Scientist: The target is a TGS domain-containing protein from Rathayibacter, and the binder is a nanobody.

Target sequence: MKRVEITYGGKPYSLHDTTAAAVRESVEKALDGSASRWLTVNQGEGEPRETSILITPGVAFAVADVAH

Starting nanobody: EVQLVESGGGLVQPGGSLRLSCAASGFTFDDYIMSWVRQAPGKGLEWIGRIDLASITYYNPSLKSLVTISRDNSKNTLYLQMNSLRAEDTATYYCADYAVGVPYSERYSPNALDYWGQGTTVTVSS

This is the structural model for those sequences.
């Protein structure tokens, strides 16, 4: 199962069934106004909790593929 | 920019088979979960199924025996194979993708789909 790790505002989040490339595409669309600025992600380990984060230039955002 | 274009629809006799195609462009097709949905005349949207990045498929239980979804990432193309067609399968068939981050629990609904194609019409009639 493909997974990404996200750091948003210094806090860790994750998504599965996606890739860093797809997440980057979604972020770029959010920043240029062609898609929602809200991204739904999972917070925590073992007990995923859905959280929406606001995509904005003012908050540091990093994404990485998790090796299989 | 994102384009999804369905093809392969047409008139088919009951009991027949048909393969629909969906050509994708403007995004990294390999990295998105893809879906088929249909709408019969005068009816609501019916989710058919989806295929994930690892080509694992999930189907509407009522249609599972009639359909097979596949993808060819080298051609940016999604497929729907339909067999043993009946008049009730007459519909416009759409391909669509899921937005990144759609929760697993919402992936069985047409409401969770992001970009949609224009649709291709299948008519099953003698």
């Amino acid at each position: 199962m493909k997974r990404v790790e996200i750091t948003y505002g210094g806090k860790p989040y994750s998504l599965h069934d996606t890739t860093a490339a797809a997440v980057r595409e979604s972020v770029e669309k959010a920043l240029d106004g062609s898609a929602s600025r809200w991204l739904t992600v999972n917070q925590g380990e073992g007990e995923p909790r859905e959280t929406s984060i606001l995509i904005t230039p003012g908050v540091a955002f990093a994404v990485a593929d998790v090796a299989h | 920019e994102v384009q999804l274009v369905e093809s392969g629809g047409g008139l088919v006799q009951p009991g027949g088979s048909l393969r629909l195609s969906c050509a994708a462009s403007g995004f990294t097709f390999d990295d998105y979960i893809m879906s088929w949905v249909r709408q019969a005349p005068g009816k609501g949207l019916e989710w058919i199924g989806r295929i994930d990045l690892a080509s694992i498929t999930y189907y509407n239980p009522s249609l599972k025996s009639l359909v097979t979804i596949s993808r060819d990432n080298s051609k940016n193309t999604l497929y729907l194979q339909m067999n043993s067609l009946r008049a009730e399968d007459t519909a416009t068939y759409y391909c669509a993708d899921y937005a990144v981050g759609v929760p697993y629990s919402e992936r069985y609904s047409p409401n969770a789909l992001d970009y949609w194609g224009q649709g291709t019409t299948v008519t099953v009639s003698s």

How does the nanobody sit?

Colleague: The structures and effects I describe are computed predictions, unverified by measurement. Numbering runs sequentially along each chain, not by an antibody scheme. In the binder's CDR1 loop, T28 and Y32 hydrogen-bond to target E25, and D31 to target T19. In CDR2, L53 rests against target D17 and T18. In CDR3, V100 lies against a target helix, P103 meets target E50, and R107 pairs with target D17.

Scientist: The first mutant carries T28R and Y32L. Both old residues bond to target E25, and Y32 also covers A22. Is it predicted to retain, exceed or fall short of the starting binding?

Colleague: It falls far short, so the start remains the running best. No reliable pose emerges, though leucine's inability to make tyrosine's hydrogen bond may contribute.

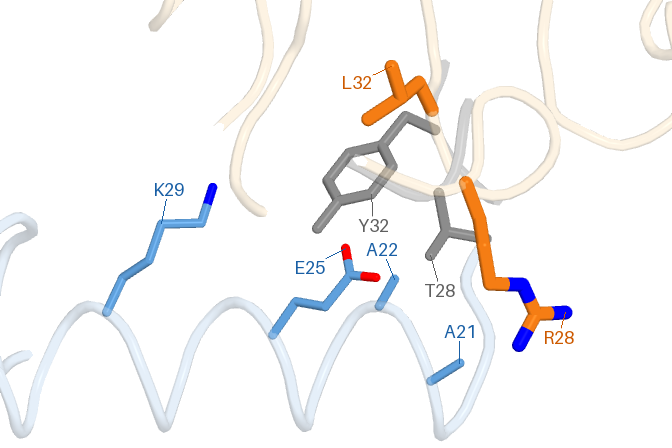
Y32L and T28R are laid onto the earlier pose, with old side chains gray, new ones orange, and target A21, A22, E25 and K29 blue. Dashes in these pictures mark polar contacts in a single prediction; the text follows the consensus of the predictions, so the two can differ.

Scientist: Y104 has no stable partner, while R107 forms a salt bridge with target D17. Do Y104S and R107Y improve predicted recognition?

Colleague: Yes, and this becomes the running best. S104 hydrogen-bonds to target E50 through backbone and side chain, while Y107 makes no lasting contact. Binder I33 now meets target D17, G101 bonds to target T40 backbone to backbone, and P103 shifts from E50 to T40. These gains plausibly outweigh losing the salt bridge and a hydrogen bond from binder T28.

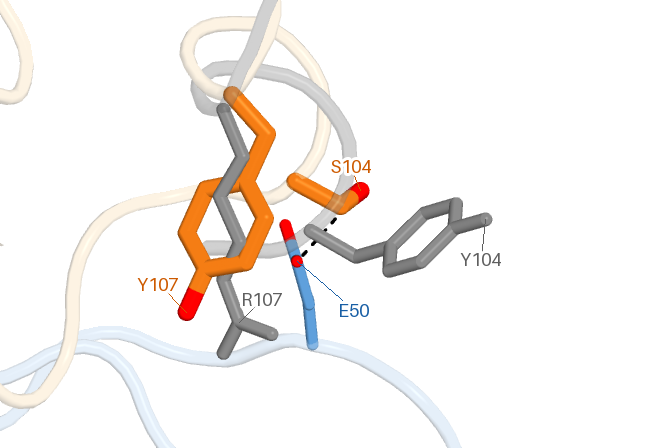
Y104S and R107Y appear with target E50, the old binder laid onto the new pose.

Scientist: Y32 touches target A22 and E25, and D52 sits near the similarly charged target D17. Are Y32R and D52L predicted to strengthen or weaken binding?

Colleague: To weaken it greatly, with no dependable pose. Losing the aromatic ring may cost more than relieving the repulsion gains, but the effects aren't separated.

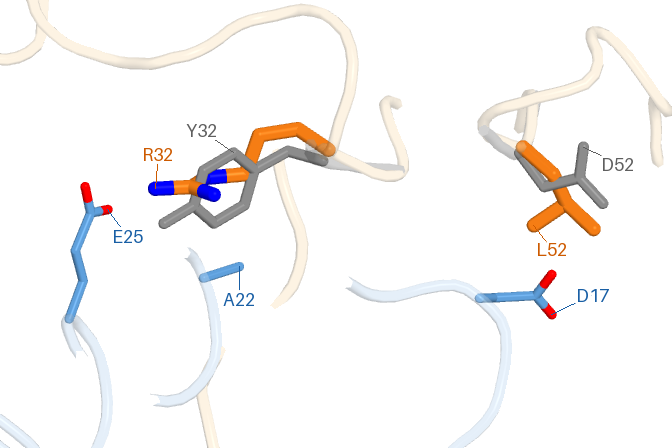
Y32R and D52L are laid onto the earlier pose beside target D17, A22 and E25.

Scientist: V100 nestles against target A22, V23 and S26, while V102 grazes T40. Would V100L with V102Y strengthen the grip?

Colleague: No, the predicted grip is much weaker. The binder's placement is uncertain, so crowding by the larger side chains is only a guess.

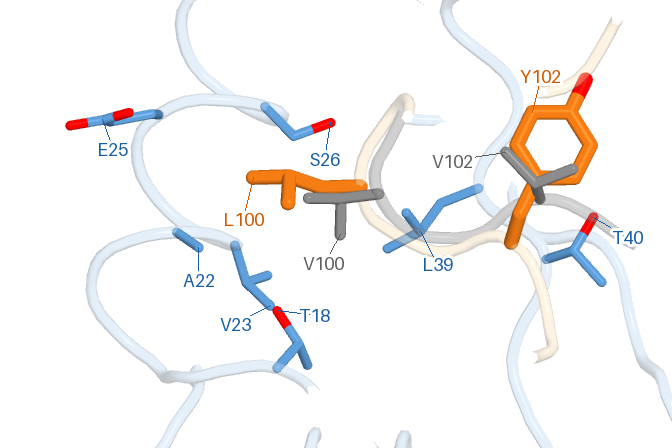
V100L and V102Y are shown with target T18, A22, V23, E25, S26, L39 and T40.

Scientist: Neither Y107 nor Y108 consistently touches the target. How does a mutant with Y107R and Y108Q compare with the running best?

Colleague: Its predicted binding falls short. There is no trustworthy pose, so contacts can't explain why.

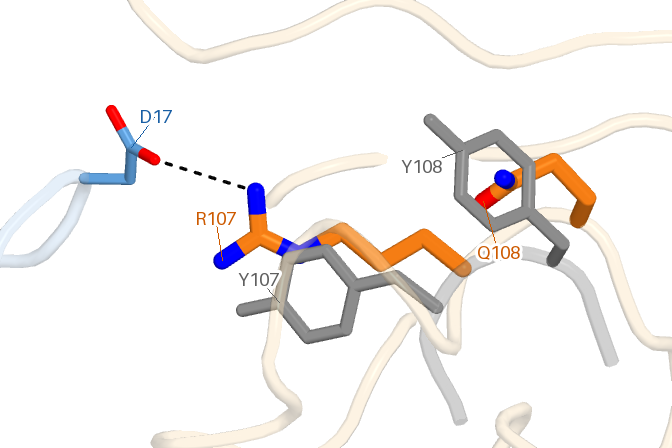
Y107R and Y108Q are shown with target D17.

Scientist: V100P and P103G alter the residues against the target's helix and its T40, respectively. Does modelled recognition improve?

Colleague: No, it worsens sharply, and no clear pose emerges. Proline restricts the backbone and glycine loosens it, so the pair may disturb the shape of CDR3.

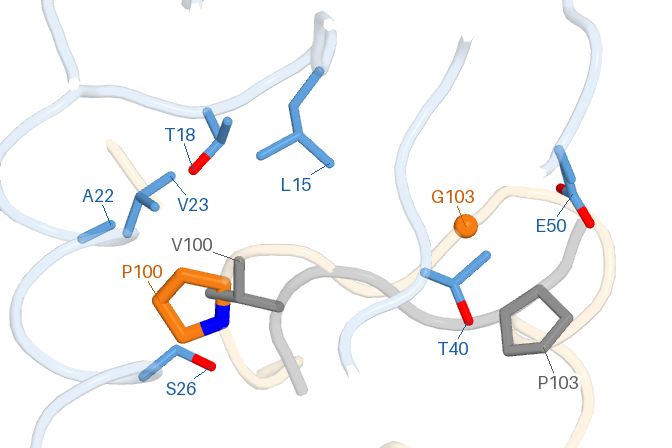
V100P and P103G appear with target L15, T18, A22, V23, S26, T40 and E50.

Scientist: I33 leans on target D17, and D52 still holds a negative charge nearby. Are I33Q and D52S predicted to strengthen or weaken binding?

Colleague: Neither; it stays about the same, and the running best stands. Q33 keeps the contact with target D17, which S52 only brushes. Any relief from removing the charge may be small, or offset by the glutamine.

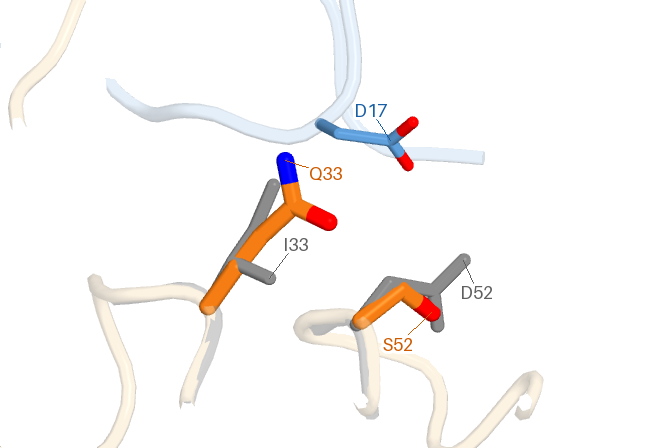
I33Q and D52S are shown beside target D17.

Scientist: Now D52S removes that charge alongside A54D, where alanine has no regular contact. Would the grip tighten?

Colleague: Yes, predicted binding strengthens, and both substitutions carry forward. S52 again brushes target D17, while D54 hydrogen-bonds to the backbone of target M1 and K2. Backbone amides suit a carboxylate, so this new anchor probably helps, perhaps together with reduced repulsion at 52.

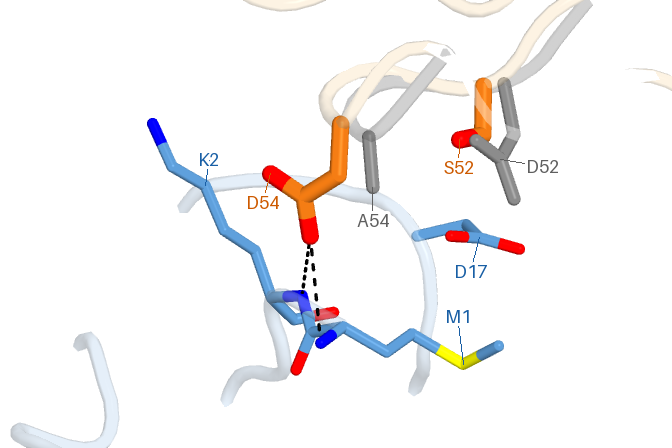
A54D and D52S appear with target M1, K2 and D17.

Scientist: G101 shares a backbone hydrogen bond with target T40, and D114 forms a salt bridge with target K29. Do G101F and D114Y retain, exceed or fall short of the running best's binding?

Colleague: They fall far short in the prediction. F101 contacts target L15, S26, L39, T40 and V41, but the backbone bond disappears. Y114 lies against target K29 and bonds to the S34 backbone, without the salt bridge. Added bulk may prevent the close backbone approach that glycine allows.

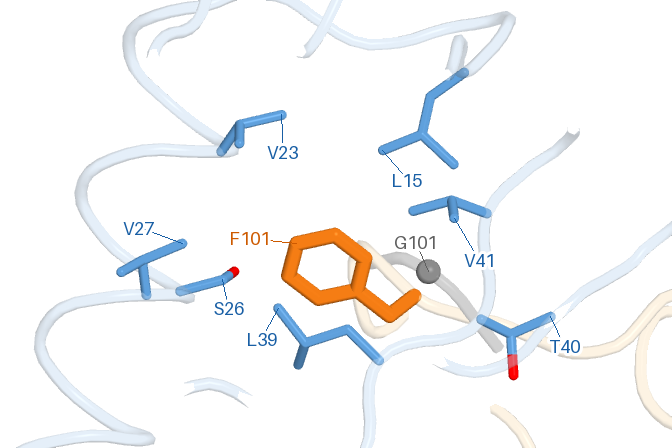
G101F is shown among target L15, V23, S26, V27, L39, T40 and V41.

Scientist: P103 rests on target T40, and S104 bonds to target E50. Do P103N and S104K confer better recognition?

Colleague: No, predicted recognition is much worse. N103 keeps touching target T40 and adds a hydrogen bond, while K104 holds E50 only through its backbone. Losing proline's rigidity, serine's hydroxyl or both could be responsible.

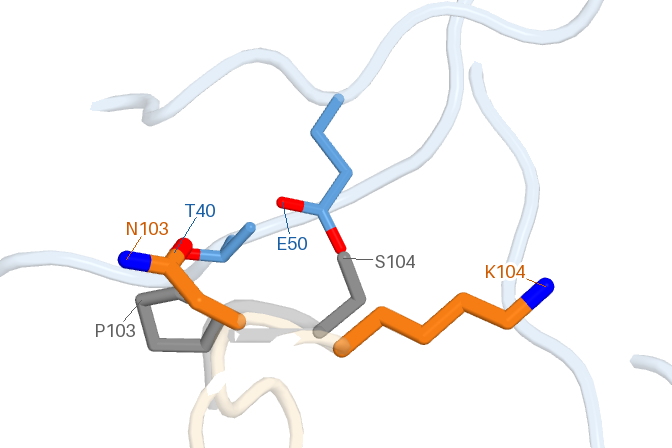
P103N and S104K appear with target T40 and E50.

Scientist: S104Q replaces that same serine at target E50, and D114E changes the partner of target K29. Is binding predicted to be stronger or weaker?

Colleague: About the same, so neither is kept. Q104 retains only the backbone bond, and E114 preserves the salt bridge. That suggests serine's hydroxyl is dispensable, and that the previous mutant suffered from losing proline or gaining lysine.

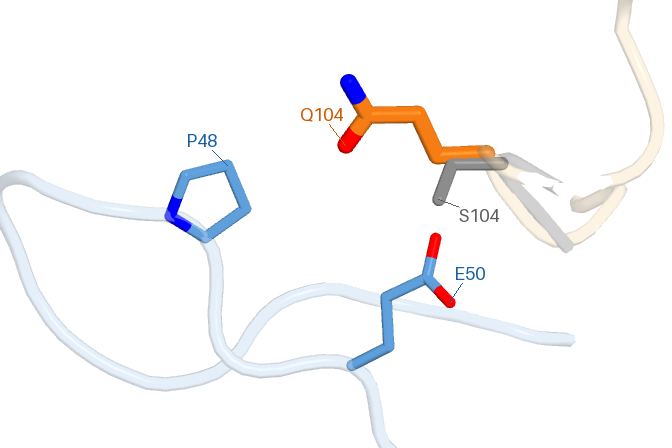
S104Q is shown with target P48 and E50.

Scientist: I33 contacts target D17, while Y107 has no settled partner. Would I33A with Y107R strengthen the hold?

Colleague: Yes, the modelled hold is stronger, making this the running best. A33 scarcely reaches target D17, but binder R50 now forms a salt bridge with that aspartate, and L53 adds a backbone hydrogen bond to it. R107 pairs with target E50. The smaller alanine may make room around D17, though neither substitution can take sole credit. Y107R appeared in a poorer mutant earlier, so its context seems to matter.

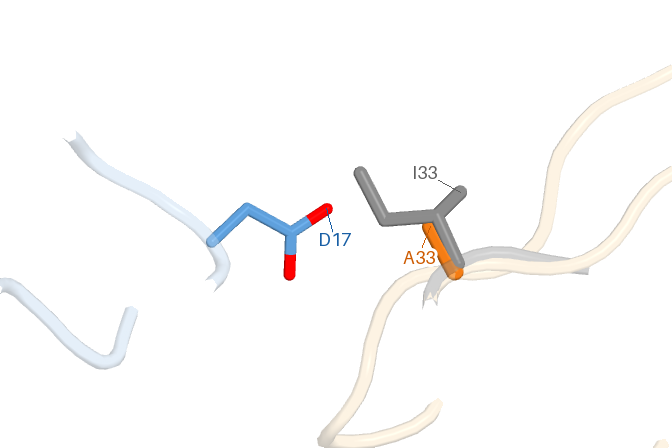
I33A is shown beside target D17.

Scientist: Y32 engages target A22 and E25, and L53 lies against target K2, D17 and T18. With Y32H and L53Y, does binding match, exceed or trail the running best?

Colleague: It is predicted to trail badly. H32 loses the E25 bond and hardly meets A22. Y53 touches target M1 and D17 and bonds to the M1 and K2 backbone, but gives up T18 and the backbone bond to D17. Binder D31 trades its bond to target T19 for a salt bridge with K2, and binder Y115 bonds to E25. The new contacts apparently can't replace the original fit.

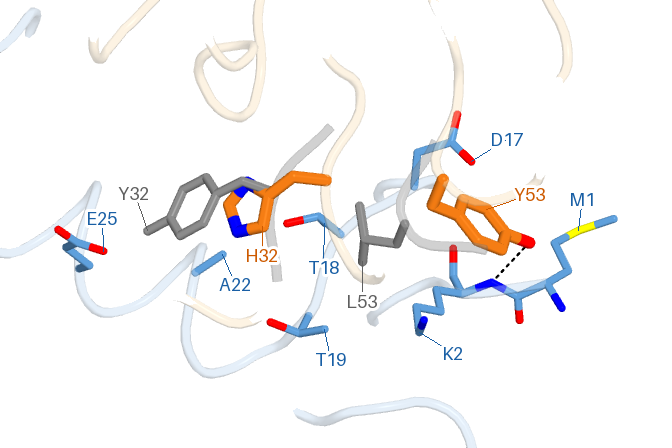
L53Y and Y32H appear with target M1, K2, D17, T18, T19, A22 and E25.

Scientist: S52 skims target M1 and D17, and D97 has no persistent contact. Do S52G and D97R improve recognition?

Colleague: Yes, predicted recognition improves, and both join the running best. G52 just grazes target D17. R97 forms a salt bridge with target E25, while binder D114 loses its bridge to K29. Swapping a negative charge for a positive one plausibly suits this acidic surface, although glycine may contribute too.

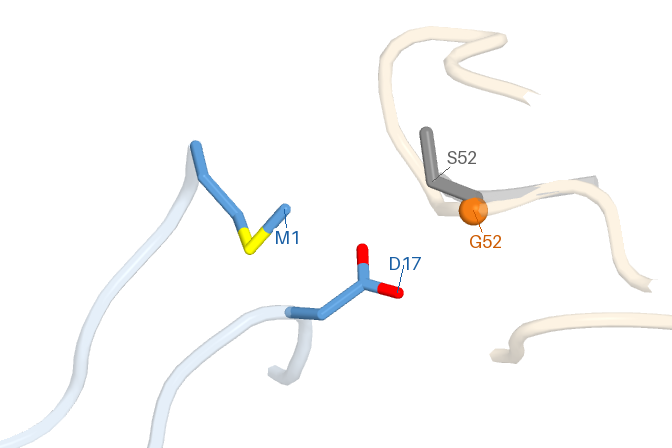
S52G is shown with target M1 and D17.

Scientist: Y32L replaces the tyrosine at target A22 and E25, and G52S the glycine at the edge of D17. Is the pair predicted to strengthen or weaken binding?

Colleague: To weaken it greatly. S52 touches target D17 as lightly as glycine does. L32 makes little contact with A22 and no bond to E25, and binder R97 loses its salt bridge too. I infer that tyrosine both holds E25 and helps organize the contacts around it.

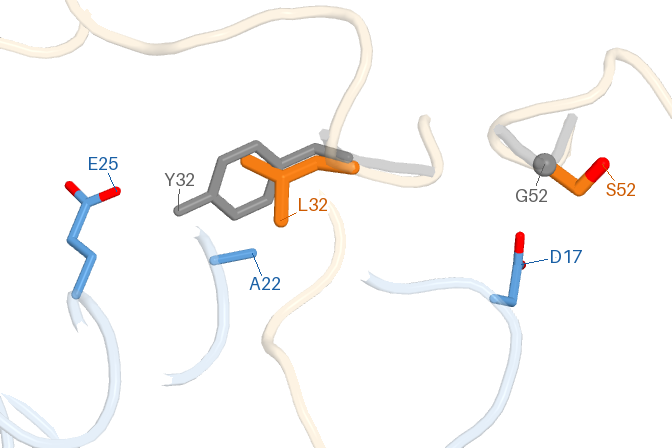
Y32L and G52S appear with target D17, A22 and E25.

Scientist: Take G52S again, beside target D17, with Y98Q, where tyrosine has no sustained target contact. Would that strengthen the grip?

Colleague: No, the computed grip weakens. S52 brushes target M1 and D17, and Q98 finds no partner. The contacts don't explain the decline; either substitution might affect loop shape.

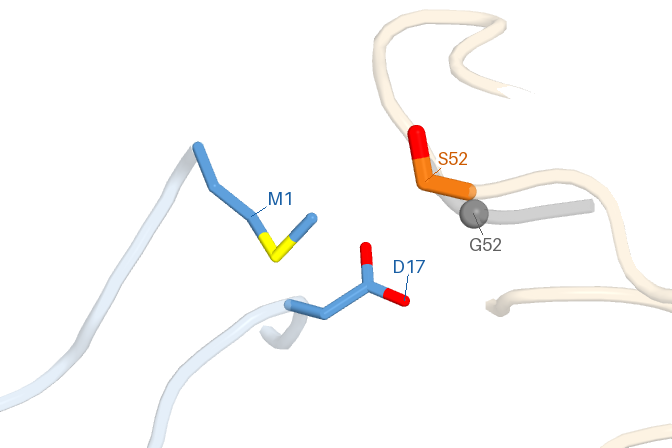
G52S is shown with target M1 and D17.

Scientist: L53 sits against target K2, D17 and T18, and V100 against A22, V23 and S26. Does a mutant with L53E and V100I retain, exceed or fall short of the running best's binding?

Colleague: It is expected to fall far short. E53 brings a negative charge up to target D17, and I100 misses V23. Binder R50 and R107 lose their salt bridges, although D31 gains one with target K2 and Y115 bonds to target K29. Repulsion and a poorer fit on the helix may both contribute.

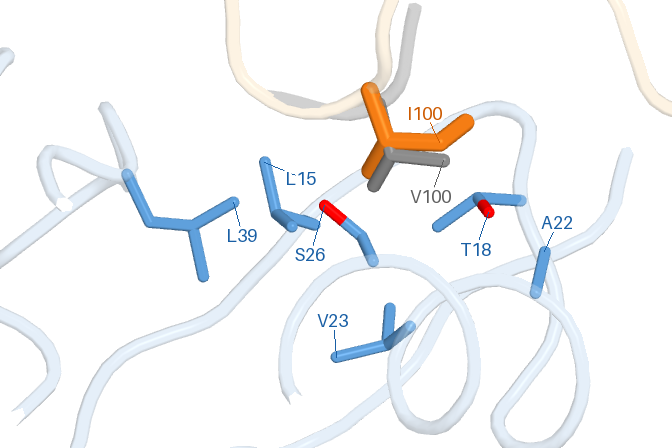
V100I appears with target L15, T18, A22, V23, S26 and L39.

Scientist: Which design ranks best overall?

Colleague: The one completed by S52G and D97R. Relative to the start it carries I33A, D52G, A54D, D97R and Y104S, with position 107 back at arginine. Its predicted binding is far better than the start's, and its interface is modelled with confidence.

Final sequence: EVQLVESGGGLVQPGGSLRLSCAASGFTFDDYAMSWVRQAPGKGLEWIGRIGLDSITYYNPSLKSLVTISRDNSKNTLYLQMNSLRAEDTATYYCARYAVGVPSSERYSPNALDYWGQGTTVTVSS

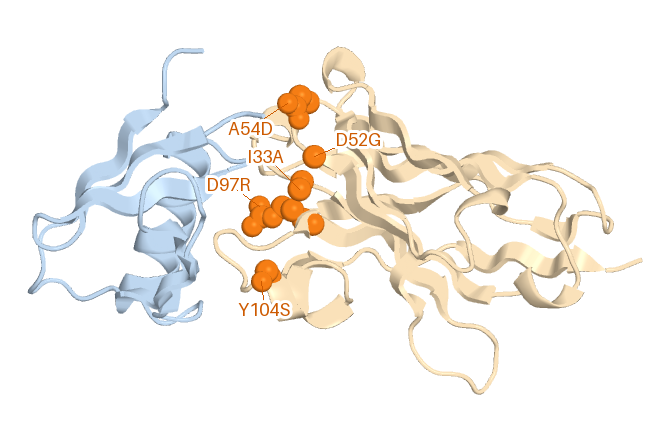
The whole final complex shows the target in pale blue and the binder in pale orange, with side chains that differ from the start as orange spheres.

Scientist: So what does this target want from a binder?

Colleague: The predictions favor arginines facing its acidic residues: binder R50 at target D17, R97 at target E25, and R107 at target E50. They also favor closely fitting side chains: tyrosine at 32 for target A22 and E25, leucine at 53 for K2, D17 and T18, valine at 100 for the helix, and proline at 103 for T40. Hydrogen bonds complete the interface, from binder D31 to target T19, D54 to the M1 backbone, G101 to the T40 backbone, and S104 to E50. Small residues at binder 33 and 52 appear to suit the space around D17.

The predictions argue against replacing binder Y32, adding bulk at 100 or 101, removing the proline at 103, or placing an acid at 53. Positions 104 and 114 seem more forgiving, accepting glutamine and glutamate together. Because every mutant pairs substitutions, each preference at a single position remains an inference.